Sequence changes in a nanobody designed against a CoA-binding domain protein

The target is a CoA-binding domain-containing protein from Negativicoccus succinicivorans; the sequence used may represent one domain of it. The site consists mostly of loops, with contributions from helices and a strand.

Target sequence: MTVQEALQKKVWAVVGATPKPEKFGYKVYTVLKKNDYEVYPVHPNATEIDGSPVYHSVLDLPVVPDVVDLVVGEEPGLKAVAECAEKGVKTMWFQPGADTPRVLEAAKNAGINVIQDCVLVRL

Starting nanobody (VHH) sequence: QLQLVESGGGLVQAGGSLRLSCTASGSFSSMGWFRQGPGKEREFVAYIQSDGSSTYYADSVKGRFTISRDNAKNTLYLQMNSLKSEDTAVYYCAAFGIDDDDMTIVWGKGTRVTVSS

Here is the predicted structure of the unmutated complex.
Amino acid sequence: MTVQEALQKKVWAVVGATPKPEKFGYKVYTVLKKNDYEVYPVHPNATEIDGSPVYHSVLDLPVVPDVVDLVVGEEPGLKAVAECAEKGVKTMWFQPGADTPRVLEAAKNAGINVIQDCVLVRL
Amino acid sequence: QLQLVESGGGLVQAGGSLRLSCTASGSFSSMGWFRQGPGKEREFVAYIQSDGSSTYYADSVKGRFTISRDNAKNTLYLQMNSLKSEDTAVYYCAAFGIDDDDMTIVWGKGTRVTVSS
């Protein structure tokens, strides 16, 4: 799946979406919402972002997202890859800093399409 | 606390070249350059992974700008060739890191580039 094909998909999740406006995960989450994507925020501890409820795992989502955007460090990233594989996610989008070799290899080994790009650039 | 300091900005004629530097107070993973032109929002320019294996460029600078890094010196570079008036902006160094389990962007103070016709 190409960057352009992924951007045409409607249903996204952001793993690492955070209520802290200065953080990369907030910026990623909000740019997707501003561009009319259906976006589910995922964060292990936050409960709410700008009035929207936060899920604590991809496994808790009410749907299977078309694309999961990853904006976390390596260890939470490895966990998110495993959860995406279990949930049946087909495509993961790795933001700058989230795209370490270990995480990318784990996603490839799980049969997940890997995109290395930044939605702040594309939107 | 990680600190980023840009240098190398200045006044240059259209068609000219300029090289920006960003020195970091410590080592970090992925880095990039952003810019903010007069009356515009801050926009992405270029990004490089920690080991230099992958680079990404905004379409407006592809083929003219080159990002690179020297990890021994904790320094990020932006070589800007064939400069145009629309490249006039404050250029910011950025580093992508983890703070308190959240991904963050650390910004430099910026360096001004003015391209005159």

Numbering is sequential along each chain and follows no antibody scheme. All structures and binding effects described here are computed predictions, not experimental measurements.

In the starting model, the binder's third complementarity-determining loop (CDR3) lies against target F24, V71 to G73 and P96 to A98, and its aspartates pair with target K20 and K23. CDR2 and the adjoining framework meet target P96, D99, Q116 and V121. Each round alters the incumbent, the best binder so far, and is compared with it.

Round 1 makes Y47→F at the start of CDR2, where the tyrosine rests on target P96 and hydrogen-bonds to target D99. Predicted binding remains comparable, and the starting design stays the incumbent. Phenylalanine keeps the proline contact without the hydrogen bond, which suggests that the hydroxyl adds little here.

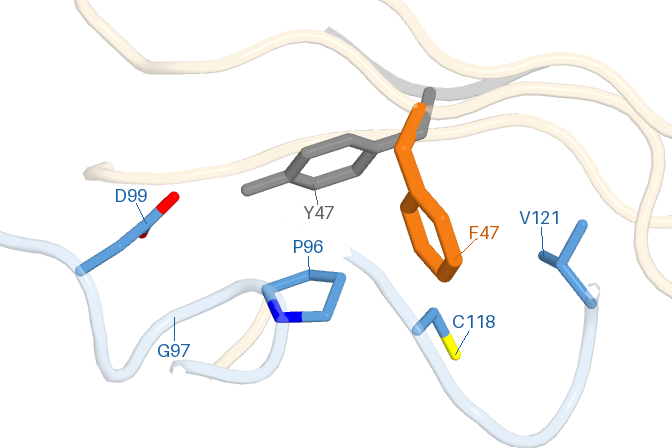
Y47→F with target P96, G97, D99, C118 and V121; in close-ups the old side chain is gray, the new one orange and target residues blue. Only one of the repeated predictions is pictured each time, with dashes for its possible hydrogen bonds; the text goes by what most predictions agree on, which may be fewer bonds.

Round 2 makes M103→W in CDR3. The methionine sits among target F24, V71, V72, G97 and A98, with a main-chain hydrogen bond to target F24. Introducing tryptophan is predicted to lower binding, and the change is dropped. No reliable pose emerges; the rigid indole may be too large for this recess.

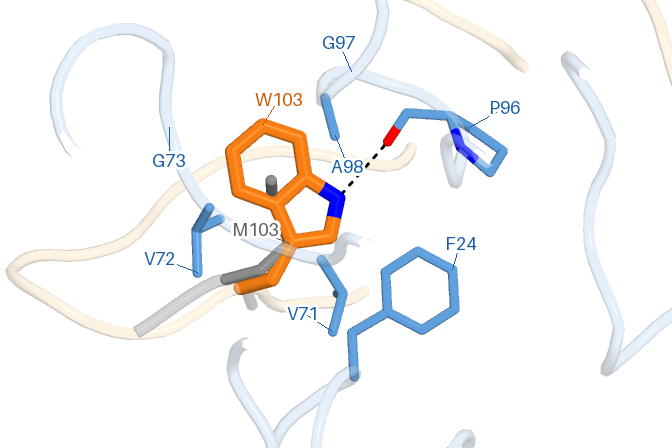
M103→W with target F24, V71 to G73 and P96 to A98.

Round 3 makes Y47→L, removing both the ring that meets target P96 and the hydroxyl that bonds to target D99. The change leaves modelled affinity about the same, and the incumbent stands. The variant cannot be placed with confidence, so it only tentatively suggests that the ring is dispensable.

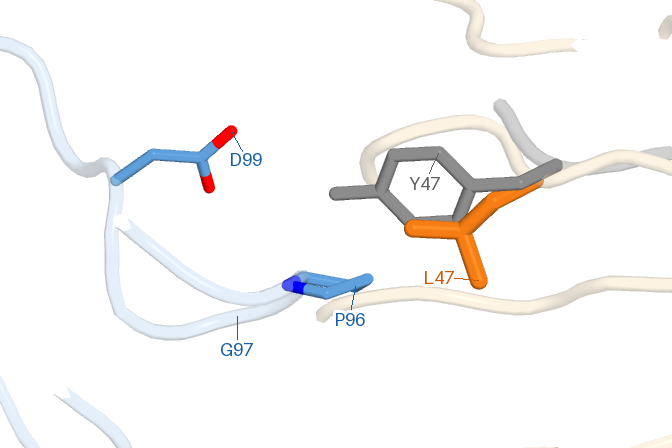
Y47→L with target P96, G97 and D99.

Round 4 makes T104→G in CDR3, where the threonine only grazes target E22, K23 and F24. Computed binding remains comparable, and threonine is retained. The new pose is uncertain, but the result is consistent with a side chain that contributes little.

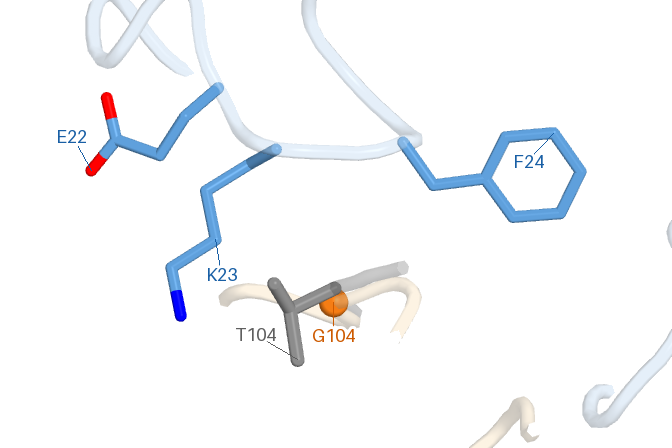
T104→G with target E22, K23 and F24.

Round 5 combines F96→M and T104→N in CDR3. The phenylalanine lies against target F24 and P96, while the threonine skims target E22 to F24. Introducing the pair is expected to lower binding, and neither is kept. There is no dependable pose. Losing a flat ring between two target rings is a plausible cause, although the changes cannot be separated.

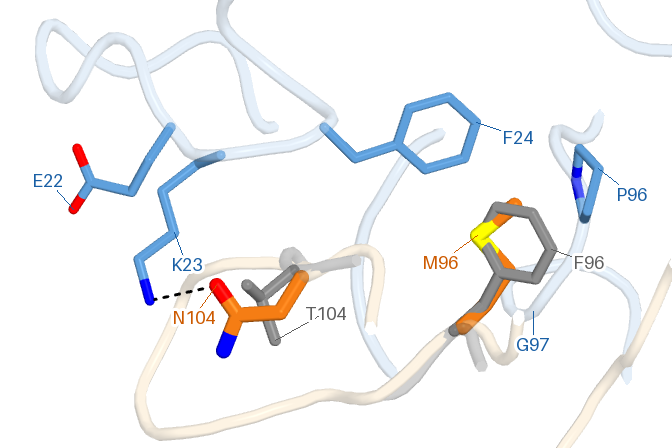
F96→M and T104→N with target E22 to F24, P96 and G97.

Round 6 makes D101→G at a CDR3 position with no persistent target contact. The change raises predicted affinity and is carried forward. Glycine makes no persistent contact either, although binder Y56 now touches target D117. The contacts do not readily explain the gain; glycine may let the loop turn more easily, or relieve repulsion within a run of aspartates.

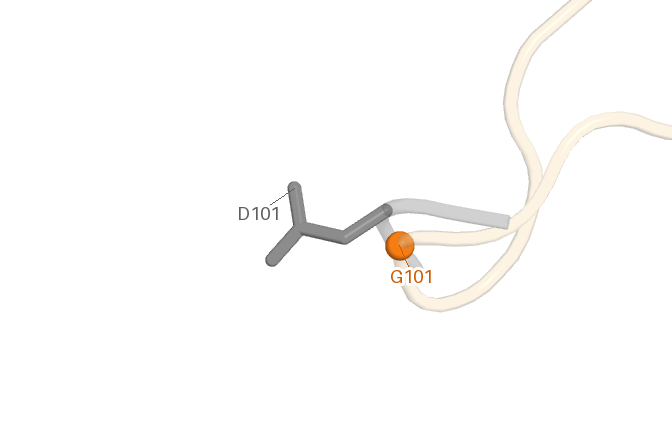
D101→G, with no target residue near enough to be drawn.

Round 7 makes F96→L, replacing a ring that now contacts target F24, P96 and G97. Predicted binding deteriorates, so phenylalanine stays. The model settles on no clear pose, but a branched aliphatic side chain probably covers this surface less well than a flat ring.

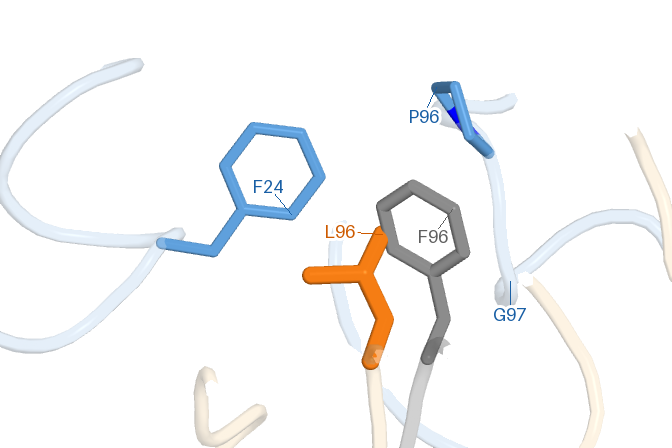
F96→L with target F24, P96 and G97.

Round 8 makes M103→I. The methionine contacts target F24, V71, V72 and G97 and bonds to the target F24 backbone. Introducing isoleucine is predicted to raise binding, and this becomes the incumbent. Isoleucine keeps those neighbors and adds target A98, though the backbone bond is absent. Elsewhere, binder D59 pairs with target R122 and binder G101 forms a main-chain bond with target G73, while binder D100 and D102 release target K20 and T18, respectively. A compact, β-branched hydrophobe appears to suit the recess better than flexible methionine or bulky tryptophan.

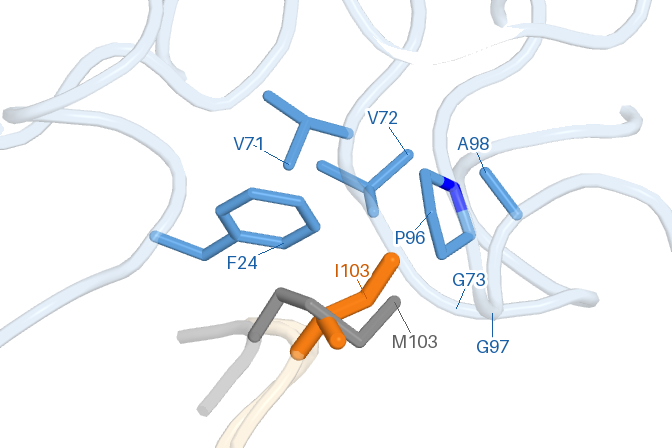
M103→I with target F24, V71 to G73 and P96 to A98.

Round 9 combines Y56→R and I103→F. The tyrosine, at the end of CDR2, lies across target P96 and Q116 to C118; the isoleucine fills the recess beside target F24. Modelled binding deteriorates sharply, and both changes are discarded. No trustworthy pose is obtained. Phenylalanine may crowd the recess, as proposed for tryptophan, but losing the tyrosine could also account for the decline.

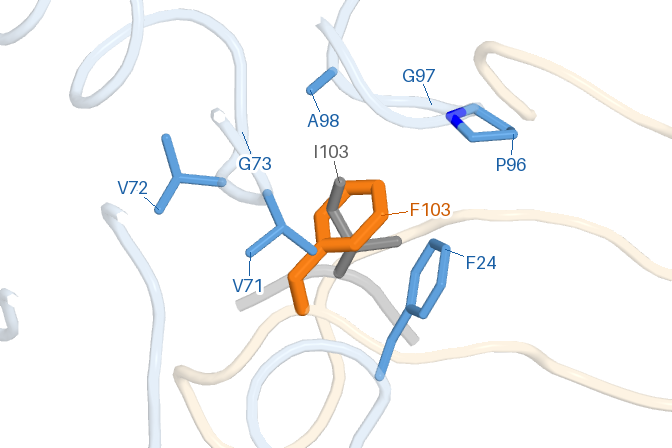
I103→F with target F24, V71 to G73 and P96 to A98.

Round 10 makes S54→R in CDR2, where the serine scarcely reaches target Q116. The change raises computed affinity and joins the incumbent. Arginine lies along target Q116, hydrogen-bonds to its backbone and forms a salt bridge with target D117. Its length and positive charge probably recruit an acidic partner beyond the reach of serine.

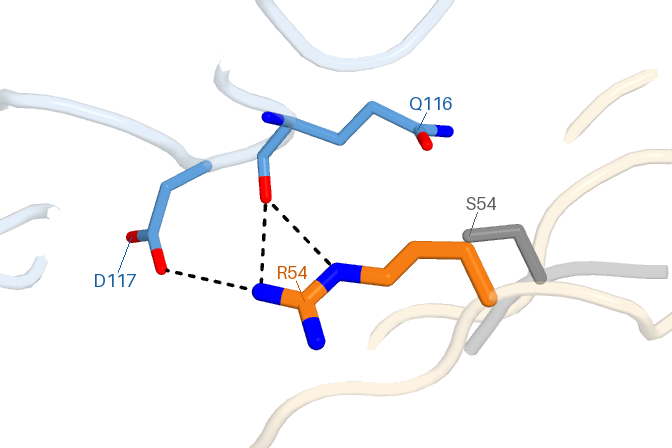
S54→R with target Q116 and D117.

Round 11 combines R54→T and Y56→N. The arginine engages target Q116 and D117, and the tyrosine rests on target D117 and C118. Introducing both is expected to lower binding, so the incumbent stands. Threonine only brushes target Q116, while asparagine bonds to that residue's backbone and to target R122. CDR3 also gains contacts with target K23 and F24. These additions apparently fail to replace the salt bridge and ring packing, whose separate costs are unresolved.

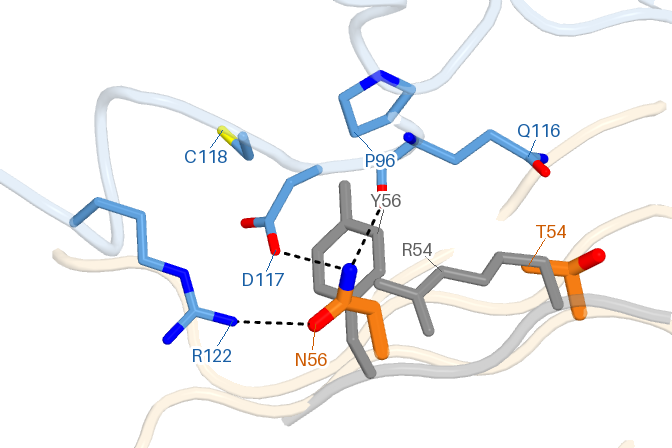
R54→T and Y56→N with target P96, Q116 to C118 and R122.

Round 12 makes F96→L in the current background, where the ring touches target P96 and G97. The change lowers predicted affinity and is again rejected. Leucine reaches target F24 and P96, and other CDR3 residues gain contacts with target K23 and F24, but binder Y47 and Q49 lose their hydrogen bonds to target D99. The phenyl ring may therefore help seat the neighboring part of the interface.

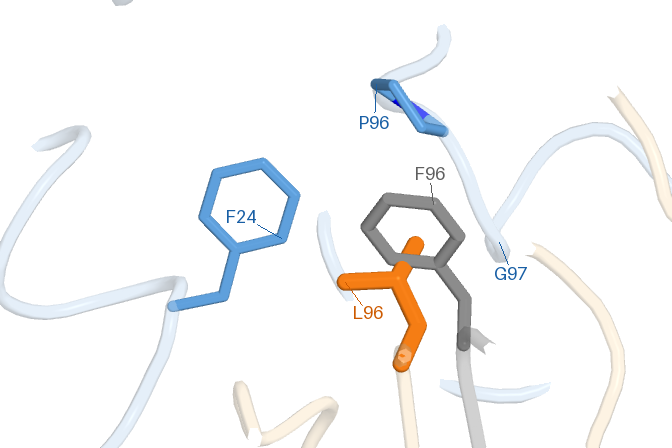
F96→L with target F24, P96 and G97.

Round 13 makes S30→D in CDR1, where the serine lightly touches target G97 and D99. Computed binding deteriorates, and serine stays. The aspartate bonds to the target G97 backbone but places its charge near target D99. Binder Y47 loses hold of target D99 and binder R54 loses its salt bridge, although CDR3 gains contacts with target K23 and F24. Repulsion between the carboxylates is the likely cause.

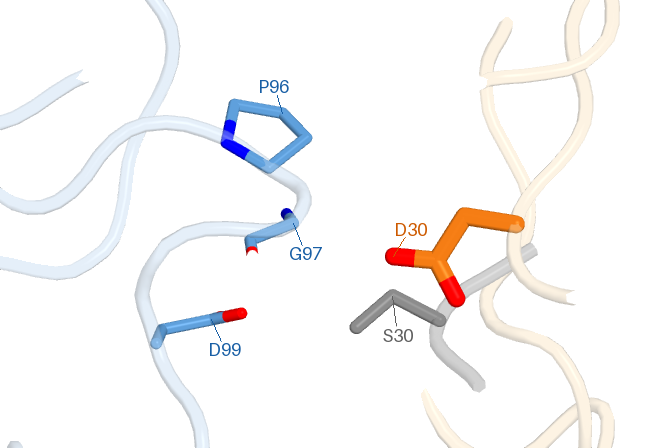
S30→D with target P96, G97 and D99.

Round 14 combines I98→V and T104→S in CDR3. The isoleucine rests on target G73, and the threonine has no lasting target contact. Introducing the pair is predicted to raise binding substantially, and both are carried forward. Valine keeps the glycine contact, and serine hydrogen-bonds to target K23. Binder framework residue F44 gains target P96 and C118, and binder Q49 bonds to target Q116. Slightly smaller side chains may let the whole binder settle closer, but neither change can be credited alone.

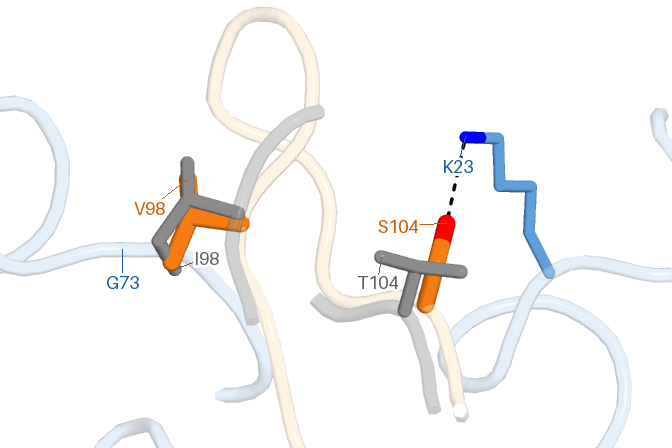
I98→V and T104→S with target K23 and G73.

Round 15 combines Y56→I and I105→Y. The tyrosine covers target Q116 to C118 and bonds to the target C118 backbone; the isoleucine, late in CDR3, touches target F24. The pair lowers modelled affinity greatly and is discarded. Binder Y105 still meets target F24, but binder I56 retains only target D117. Binder F44 loses target P96 and C118, and binder R54 loses its salt bridge. The losses point toward position 56, without isolating it.

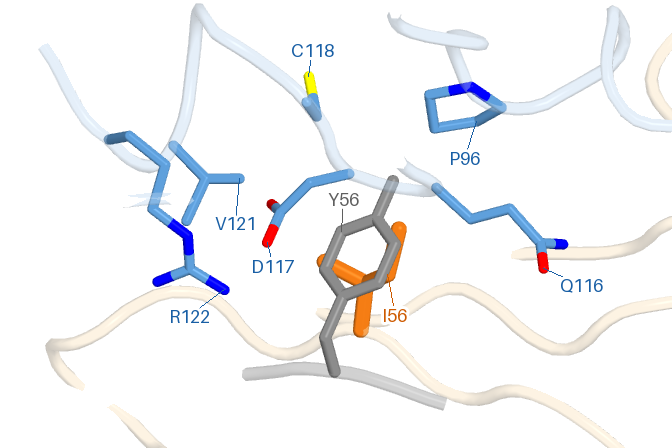
Y56→I with target P96, Q116 to C118, V121 and R122.

Round 16 combines Q49→I in CDR2 with F96→Y. The glutamine lies against target D99 and hydrogen-bonds to its backbone and to target Q116; the phenylalanine contacts target F24 and P96. Predicted binding deteriorates severely, and neither change is kept. With no reliable pose, the cause is uncertain: isoleucine cannot form the amide's hydrogen bonds, and the added hydroxyl may suit a nonpolar patch poorly.

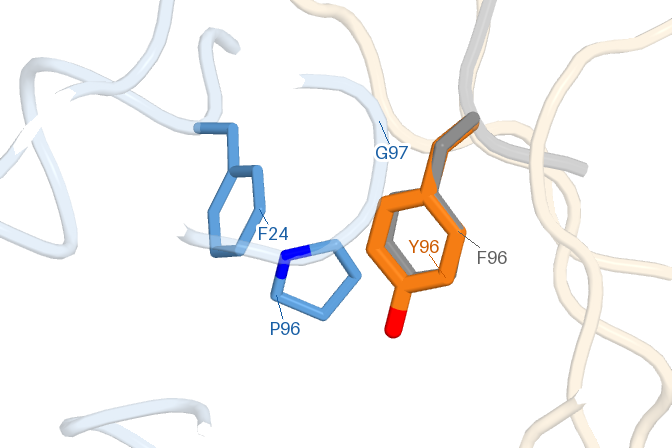
F96→Y with target F24, P96 and G97.

Round 17 makes Y56→R alone, replacing the ring that spans target Q116 to C118 and bonds to the target C118 backbone. Introducing arginine is expected to lower binding sharply, and tyrosine stays. Arginine touches target D117 and forms a salt bridge with it, but also approaches the like charge of target R122. Binder F44 loses target P96, and binder Y47 and Q49 lose contacts with target D99, despite scattered gains elsewhere. Lost ring packing and charge repulsion probably outweigh the new ion pair.

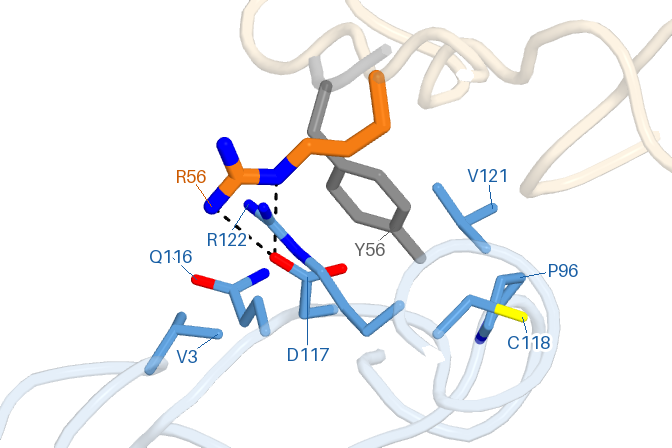
Y56→R with target V3, P96, Q116 to C118, V121 and R122.

The best design overall is the incumbent from round 14, carrying S54→R, I98→V, D101→G, M103→I and T104→S. It is predicted to bind far better than the starting nanobody, and its interface is modelled with confidence.

Final sequence: QLQLVESGGGLVQAGGSLRLSCTASGSFSSMGWFRQGPGKEREFVAYIQSDGSRTYYADSVKGRFTISRDNAKNTLYLQMNSLKSEDTAVYYCAAFGVDDGDISIVWGKGTRVTVSS

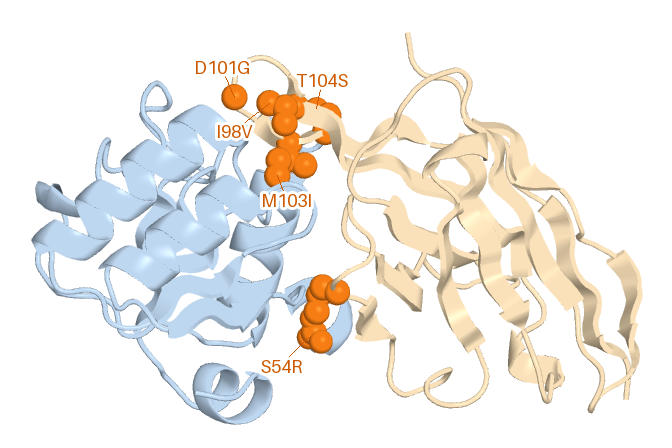
The whole final complex, with the target pale blue, the binder pale orange and side chains that differ from the start as orange spheres.

The predictions favor a binder that covers the nonpolar surface around target F24 and P96 with closely fitted side chains. Binder position 103 does best with compact isoleucine against target F24, V71, V72, G97 and A98, and position 96 with phenylalanine; binder F44 and I105 extend this packing. Along target Q116 to C118, the favored arrangement is tyrosine at binder position 56 and arginine at 54, which reaches target D117. Polar contacts complete the modelled interface: binder S30, Y47 and Q49 with target D99, binder D59 with target R122, binder D99 with target K23, and binder D102 with target H43.

Within CDR3, the predictions also favor glycine at 101 and, as a pair, valine at 98 with serine at 104. Binder position 47 appears tolerant of phenylalanine or leucine in the starting background. The predictions disfavor a bulky aromatic at binder position 103, leucine at 96 and replacement of the tyrosine at 56. They also argue against an acid beside target D99 or a base beside target R122, even when that side chain gains a hydrogen bond or salt bridge of its own.